The target is the probable adenylyl-sulfate kinase of Bacillus subtilis.

Target sequence: MTHNPNIIWHPAAISKSDRQSLNGHKSCVLWFTGLSGSGKSVLANAVDEKLYRKGIQSYVLDGDNIRHGLNKDLGFQTGDRIENIRRIGEVAKLFVDSGQMILTAFISPFREDRDMVRALFPKGEFFEIYVKCPLHVCEQRDPKGLYKKARNGEIKHFTGIDSPYEAPLSPDFIIESDQTSISDGADLIINALQNRGII

Starting nanobody, numbered sequentially along the chain: EVQLVESGGGLVQPGGSLRLSCAASGFTFSDYIMSWVRQAPGKGLEWVATISSRGGAFDYVDSVKGRFTISRDNAKKSLYLQMNSLRAEDTAVYYCAKQDEGSNPNRFDYRGQGTLVTVSS

The two are predicted to dock like this:
């Protein structure tokens, strides 16, 4: 038990602000949320490429890669879902503290989970990006055949079919991916970061 | 040559509404992100809202979220700002701005002459 063993927070000699000054930009989380097939991953990677071309220190956090390592002990039940998102949030916090921009592209269907991660960050260091795409458009595109499998019953608890997606109530950005090109959406996100003085 | 002409400003009471318009010419309007910026008396330029080139993505400064709506009509080469629930602190000259991403990303180099919005009881 740890109330007797002390886990003490040790402030570093080089602060987040010092690292942002060194890097020439601020750091934050870009949290992309939306249905499977909405274009979250493609948009996140397009934004990352634009950040890279501008000399910004950035990294895209891929959920499958996390499950091959840090989260390899987690399944897909409710408790595992919550712990998965909690760990991703803490990883994102470390990236932001190190002066980097971190982009995460997970469905993350529940508001409570996204709000839990948002609460780890001060204002201006977490941006919820709702990649909005109607279910029927996502299902028509079905790039991995996952919607077909969900409709056939081969996949259970699939978000948008037999599990809910809770759209953000107050997202920082909305990208209507059925009406906006990837390049146009990425340009708006870059512009938004510039207008806020982050980059 | 780029031309941006703002209109629709005026005197309005707190809680009132105005709709600003901007007529654009001299560039391919549908290729560019467009913004509204404003300058309150004695203050610097403040960014207000931005809309993507096709109108499917938009962003607002926190102080106007829920009250202002940016829109565009690419066929008419026009940008709009619907301002509802106006407050005294919204008093400013409002400018329509074309964003030049490459050379001056935090500056609004291409803007019109502006339209004055005065919110006073």
């Amino acid at each position: 038990m740890t109330h007797n063993p002390n886990i003490i927070w040790h402030p570093a000699a080089i602060s987040k602000s010092d690292r942002q000054s060194l890097n020439g930009h601020k750091s934050c989380v870009l949290w992309f949320t939306g249905l499977s097939g909405s274009g979250k991953s493609v948009l996140a990677n397009a934004v990352d490429e634009k950040l890279y071309r501008k000399g910004i220190q950035s990294y895209v956090l891929d959920g499958d890669n996390i499950r091959h390592g840090l989260n390899k002990d987690l399944g897909f039940q409710t408790g595992d879902r919550i712990e998965n998102i909690r760990r991703i949030g803490e990883v994102a916090k470390l990236f932001v503290d190190s002066g980097q921009m971190i982009l995460t592209a997970f469905i993350s269907p529940f508001r409570e989970d996204r709000d839990m991660v948002r609460a780890l960050f001060p204002k201006g260091e977490f941006f919820e990006i709702y990649v909005k795409c109607p279910l029927h458009v996502c299902e028509q595109r079905d790039p991995k055949g996952l919607y077909k499998k969900a409709r056939n019953g081969e996949i259970k608890h699939f978000t948008g079919i037999d599990s809910p997606y809770e759209a953000p109530l107050s997202p920082d950005f909305i990208i209507e991916s059925d009406q906006t090109s990837i390049s146009d959406g990425a340009d708006l996100i870059i512009n938004a970061l510039q207008n806020r003085g982050i980059i | 040559e780029v031309q941006l002409v703002e209109s629709g400003g005026g005197l309005v009471q707190p809680g009132g509404s105005l709709r600003l318009s901007c007529a654009a010419s001299g560039f391919t309007f549908s290729d560019y992100i467009m913004s509204w910026v404003r300058q309150a008396p004695g203050k610097g330029l403040e960014w207000v809202a931005t809309i993507s080139s096709r109108g499917g993505a938009f962003d607002y400064v926190d102080s106007v979220k829920g009250r202002f709506t940016i829109s565009r009509d690419n066929a008419k080469k026009s940008l709009y700002l619907q301002m509802n629930s106006l407050r005294a602190e919204d008093t400013a000259v409002y400018y329509c701005a074309k964003q030049d991403e490459g050379s001056n990303p935090n500056r609004f180099d291409y803007r019109g002459q502006g339209t004055l919005v005065t919110v006073s009881s």

All structures and outcomes below are computed predictions, and none has been confirmed by experiment.

## Trial 1: S30G, N104P and D109A

The binder receives S30G in CDR1 and N104P and D109A in CDR3, at positions with no consistent target contact. Predicted binding is essentially unchanged, so the starting design remains the reference, the best design so far. Binder R107 gains a hydrogen bond to target Q194, but the new residues stay unengaged, which probably explains their tolerance.

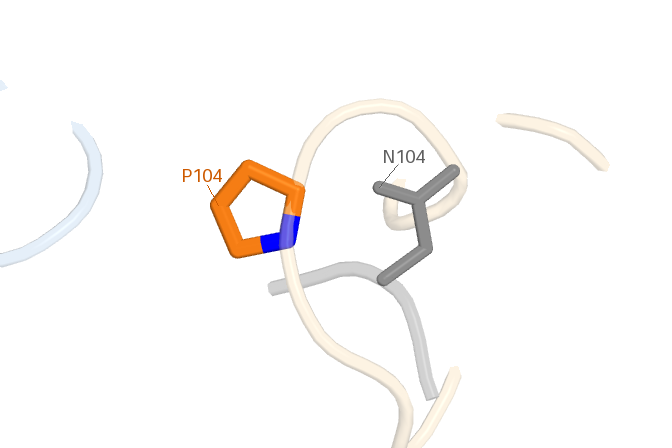
N104P is shown with no target residue in range; close-ups colour the old side chain gray, the new one orange and any target residues blue. The close-ups each come from a single predicted structure, whose polar contacts are dashed; a bond that most other predictions lack is treated as absent in the text.

## Trial 2: A57I, P105N and N106E

A57I enlarges a CDR2 alanine resting against target I175 and L188, while P105N and N106E alter unengaged CDR3 residues. The variant is expected to be a weaker binder and is discarded. It cannot be placed reliably on the target. Isoleucine may crowd a space suited to a methyl group, although the CDR3 substitutions could also be responsible.

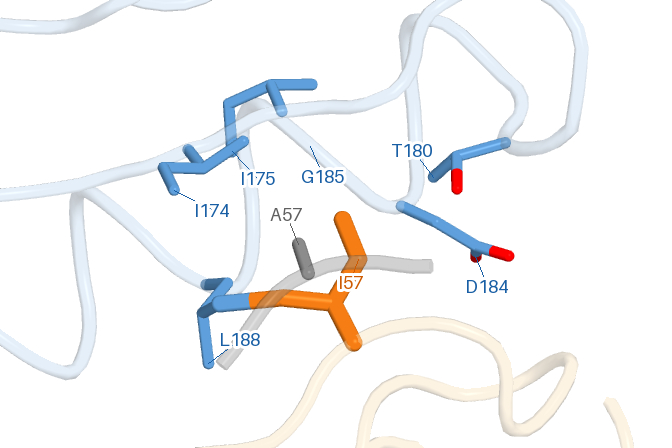
A57I is shown among target residues including I175, T180 and L188.

## Trial 3: F58R

In CDR2, F58R replaces a phenylalanine that only grazes target I174, E176 and L188. The substitution is predicted to strengthen binding, and the variant becomes the reference. R58 forms a salt bridge with E176, which in this sequence background probably offers more than a loosely seated ring.

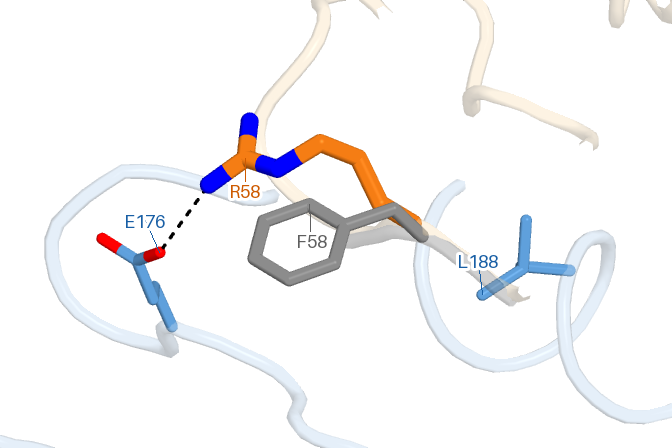
F58R is shown beside target E176 and L188.

## Trial 4: R54E, Q99D and P105V

R54E reverses a CDR2 charge paired with target D184. In CDR3, Q99D changes a hydrogen-bond partner of target N191, and P105V replaces a proline lying against target Q194. The combination is superior by the score, and all three substitutions are carried forward.

E54 hydrogen-bonds to target T180 and S181, including the S181 backbone. D184 gains hydrogen bonds from binder S52 and the backbones of S53 and E54. D99 keeps the bond to N191, while V105 disengages. The new polar network plausibly outweighs the repulsion between E54 and D184 and a few lost contacts, but no substitution can be credited individually.

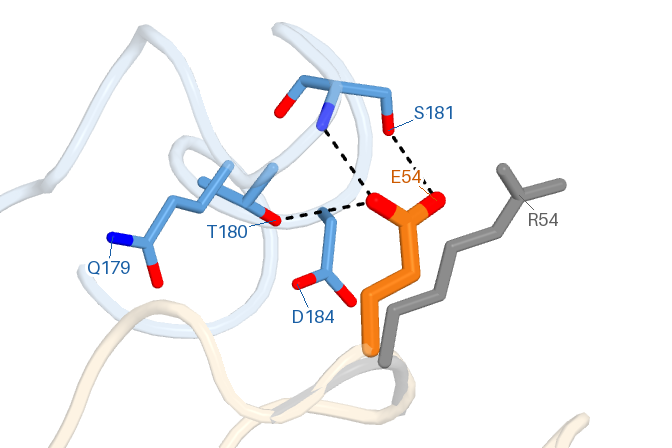
R54E is shown with target Q179, T180, S181 and D184.

## Trial 5: D99H

D99H puts a histidine in place of the aspartate bonded to target N191. The two designs are about level by the score, and the reference keeps D99. Histidine also bonds to N191, suggesting that hydrogen bonding matters more here than negative charge.

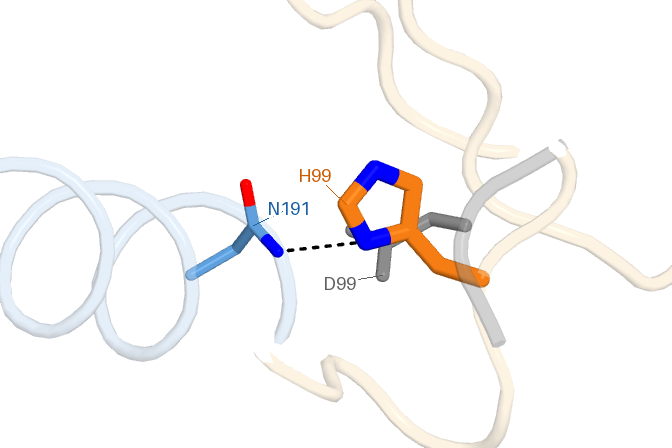
D99H is shown next to target N191.

## Trial 6: I33H

I33H replaces the CDR1 isoleucine that lies against D187 and N191 on a target helix. This is predicted to weaken binding greatly, so I33 stays. No dependable bound arrangement emerges. A flat, polar ring probably cannot reproduce the fit of the branched aliphatic side chain.

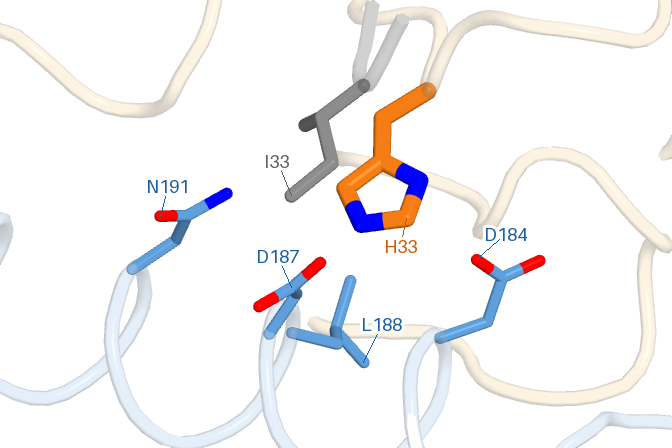
I33H is shown with target D184, D187, L188 and N191.

## Trial 7: R107L

R107L removes a CDR3 arginine that hydrogen-bonds to target N195. The result is inferior by the score and is set aside. Leucine finds no lasting partner, and binder framework residue W47 also loses its contact with N195. The likely cost is the arginine's long, hydrogen-bonding reach, which new contacts elsewhere do not appear to offset.

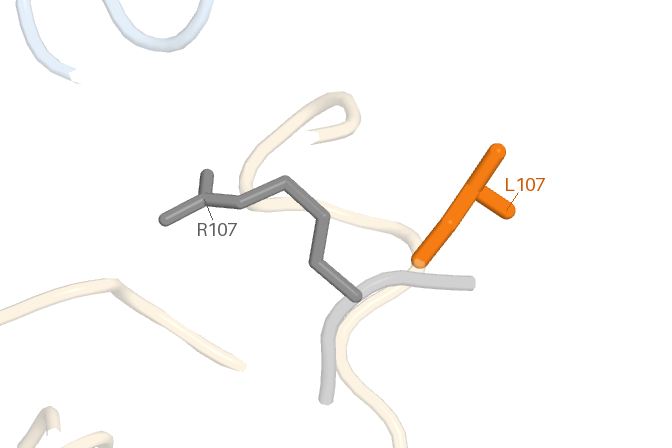
R107L is shown with the old binder overlaid on the new pose and no target residue in range.

## Trial 8: S52E, E54H and D59E

Three CDR2 residues change together. S52E replaces a serine touching target D184 and L188, E54H alters the partner of target T180 and S181, and D59E lengthens an aspartate that contacts target F173 and L188 and pairs with R196. A much weaker binder is expected, and the reference stands. Its position on the target is uncertain, so contacts cannot identify the cause. One possibility is that the larger, acidic E52 crowds and repels D184.

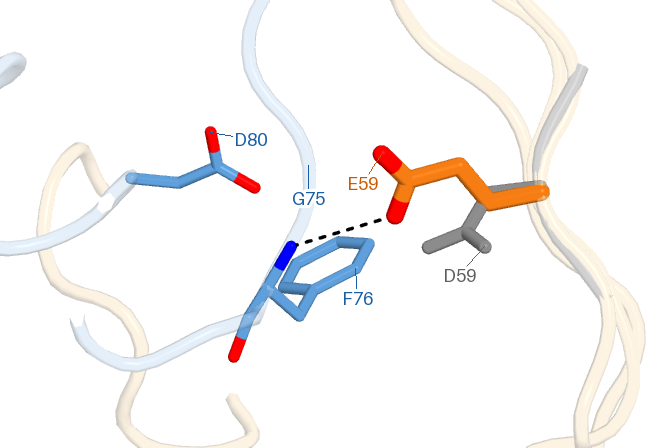
D59E is shown near target G75, F76 and D80, with the old binder overlaid on the new pose.

## Trial 9: S53H

S53H enlarges a CDR2 serine whose backbone bonds to target D184. It is predicted to weaken binding and is not retained. Histidine bonds to D184 and rests against both it and target D187, but binder S52 loses its bond to D184 and binder E54 its bond to T180. The ring seems to gain contacts at its neighbours' expense.

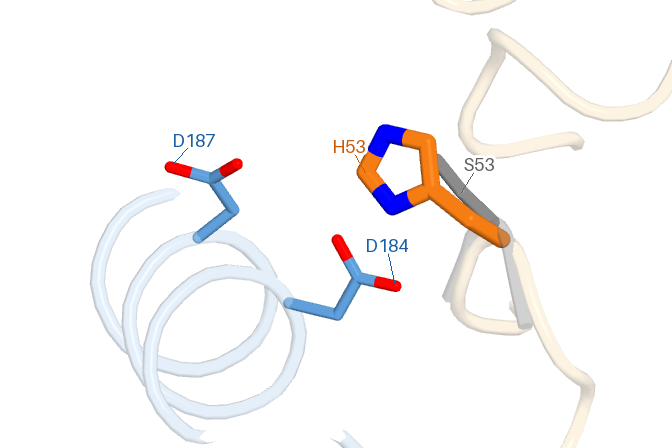
S53H is shown beside target D184 and D187.

## Trial 10: E54R, R58F and N106L

E54R and R58F restore the starting CDR2, replacing the glutamate bonded to target T180 and S181 and the arginine paired with target E176. N106L changes an unengaged CDR3 residue. By the score the variant is far inferior, and it is dropped. With no reliable complex to inspect, losing the E54 network is a plausible but unproven cause.

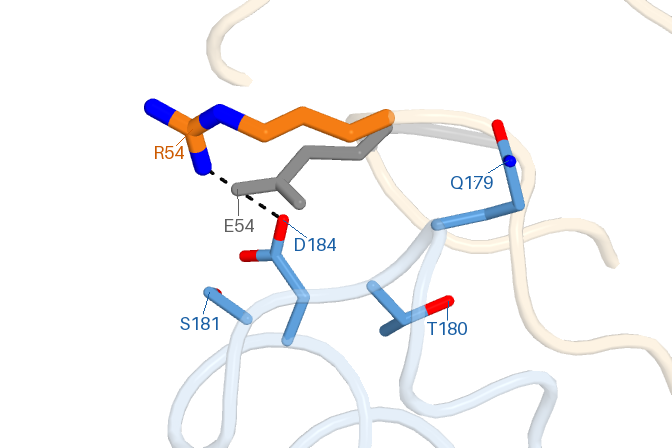
E54R is shown with target Q179, T180, S181 and D184.

## Trial 11: R107E

R107E reverses the charge of the arginine bonded to target N195. The variant is expected to be a weaker binder, so R107 remains. Like leucine, glutamate makes no consistent contact, and binder W47 again parts from N195. Two such different replacements faring alike suggest that the loss of arginine is what matters in this reference.

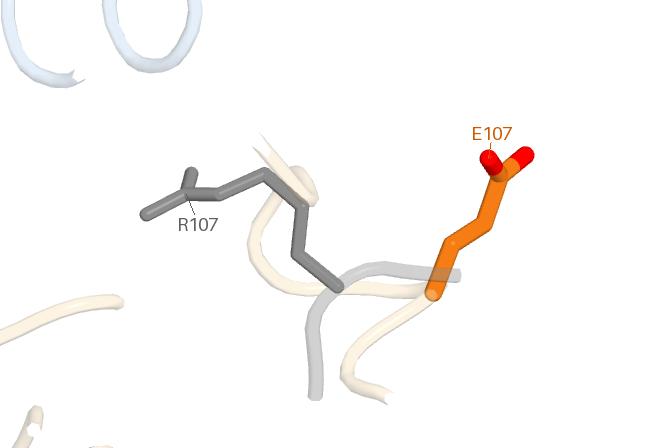
R107E is shown with the old binder superposed on the new pose and no target residue nearby.

## Trial 12: E54R, N106L and R107E

E54R and R107E replace the residues bonded to target T180, S181 and N195, and N106L again changes a residue without a steady partner. Together they are predicted to weaken binding sharply, and none is kept. No trustworthy pose results. E54R and N106L also occur together in trial 10, so their effects remain entangled, though the contacts of E54 make its loss the likelier cause.

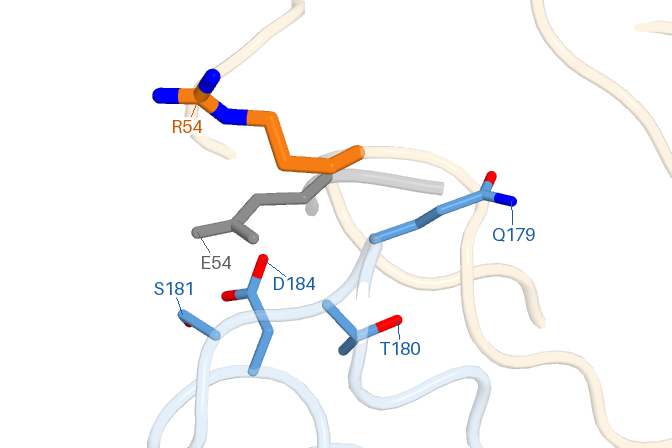
E54R is shown against target Q179, T180, S181 and D184.

## Trial 13: R58F

R58F, now alone, gives up the salt bridge to target E176. The variant is expected to be a much stronger binder and becomes the reference. F58 lies against target I174 and E176, and its backbone hydrogen-bonds to that of I174 in a target strand.

Phenylalanine made only glancing contact in the starting design, where arginine was preferred. The substitutions of trial 4 apparently let it seat more closely, so the value of a side chain depends on the surrounding sequence.

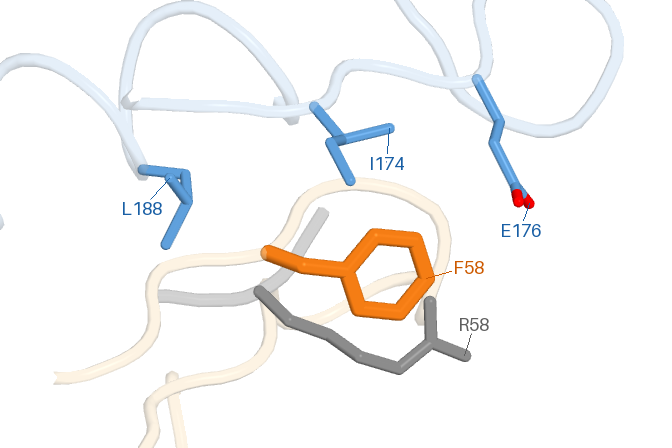
R58F is shown with target I174, E176 and L188.

## Trial 14: D99N, N104P and R107E

In CDR3, D99N changes a partner of target N191, N104P an unengaged residue, and R107E an arginine now bonded to target N191 and N195. Predicted binding hardly moves, and the reference is unchanged. N99 preserves the N191 bond, while P104 and E107 have no steady partners. The contacts do not explain why R107E is now tolerated; F58 or the accompanying substitutions may compensate.

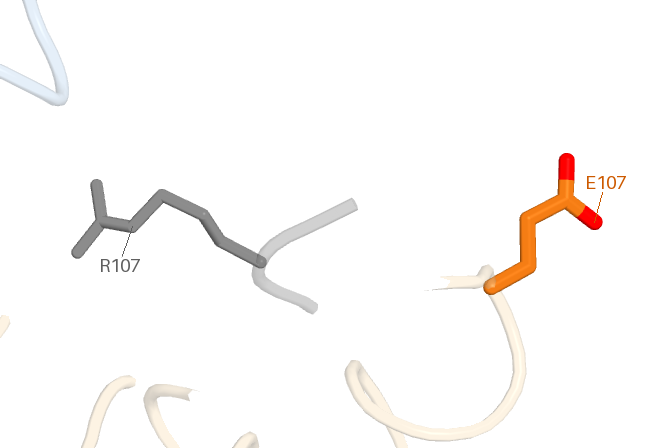
R107E is shown with the old binder laid over the new pose and no target residue close enough to draw.

## Trial 15: E101G

E101G removes a CDR3 side chain with no consistent target contact. The variant is comparable by the score and is not adopted. G101 only brushes target N191 and Q194. Binder D99 and G102 gain hydrogen bonds, while binder R107 loses its bond to N195 and D62 its salt bridge to target K123, changes that may roughly cancel.

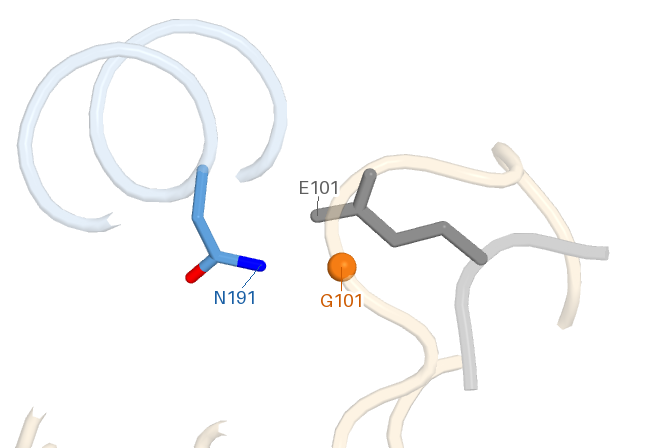
E101G is shown near target N191, with the old binder overlaid on the new pose.

## Trial 16: I33L

I33L moves the branch point of the side chain lying against target D187 and N191. The variant is probably inferior by the score, and I33 is kept. Leucine holds both contacts and adds target L188, but binder S52 loses its packing with L188 and binder A57 with target I175. Even an isomer may therefore unsettle the adjacent CDR2.

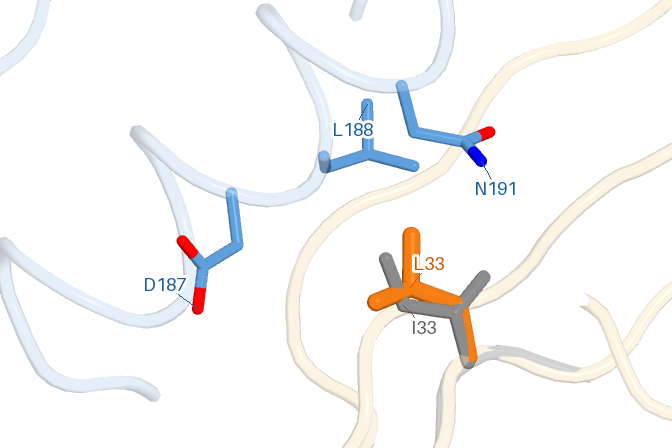
I33L is shown with target D187, L188 and N191.

## The final design

The best design is the reference from trial 13. It carries R54E, Q99D and P105V, with F58 restored, and is expected to be a much stronger binder than the start, with a confidently modelled interface.

Final sequence: EVQLVESGGGLVQPGGSLRLSCAASGFTFSDYIMSWVRQAPGKGLEWVATISSEGGAFDYVDSVKGRFTISRDNAKKSLYLQMNSLRAEDTAVYYCAKDDEGSNVNRFDYRGQGTLVTVSS

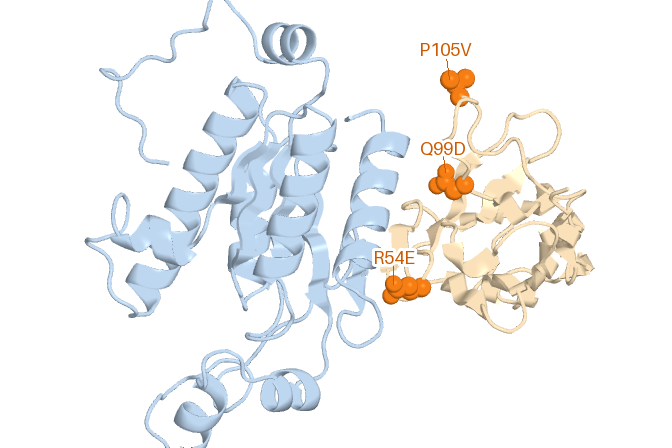
The final complex is shown with the target pale blue, the binder pale orange and side chains that differ from the start as orange spheres.

The predictions favor an interface carried by CDR2. Binder G56 and F58 pair their backbones with target E176 and I174, and a small A57 fits against target I175 and L188. Serines at 52 and 53 bond to target D184, glutamate at 54 reaches target T180 and S181, and in that setting phenylalanine is preferred at 58. Binder D59, D62 and K65 add salt bridges to target R196, K123 and D172, respectively.

Along the target helix, the predictions favor isoleucine at binder position 33, a hydrogen-bonding side chain at 99 and, in some backgrounds, arginine at 107. They disfavor histidine at 33 or 53 and probably leucine at 33. Larger residues at 52, 57 and 59 and replacement of E54 also look unfavorable, though that evidence comes only from combined substitutions.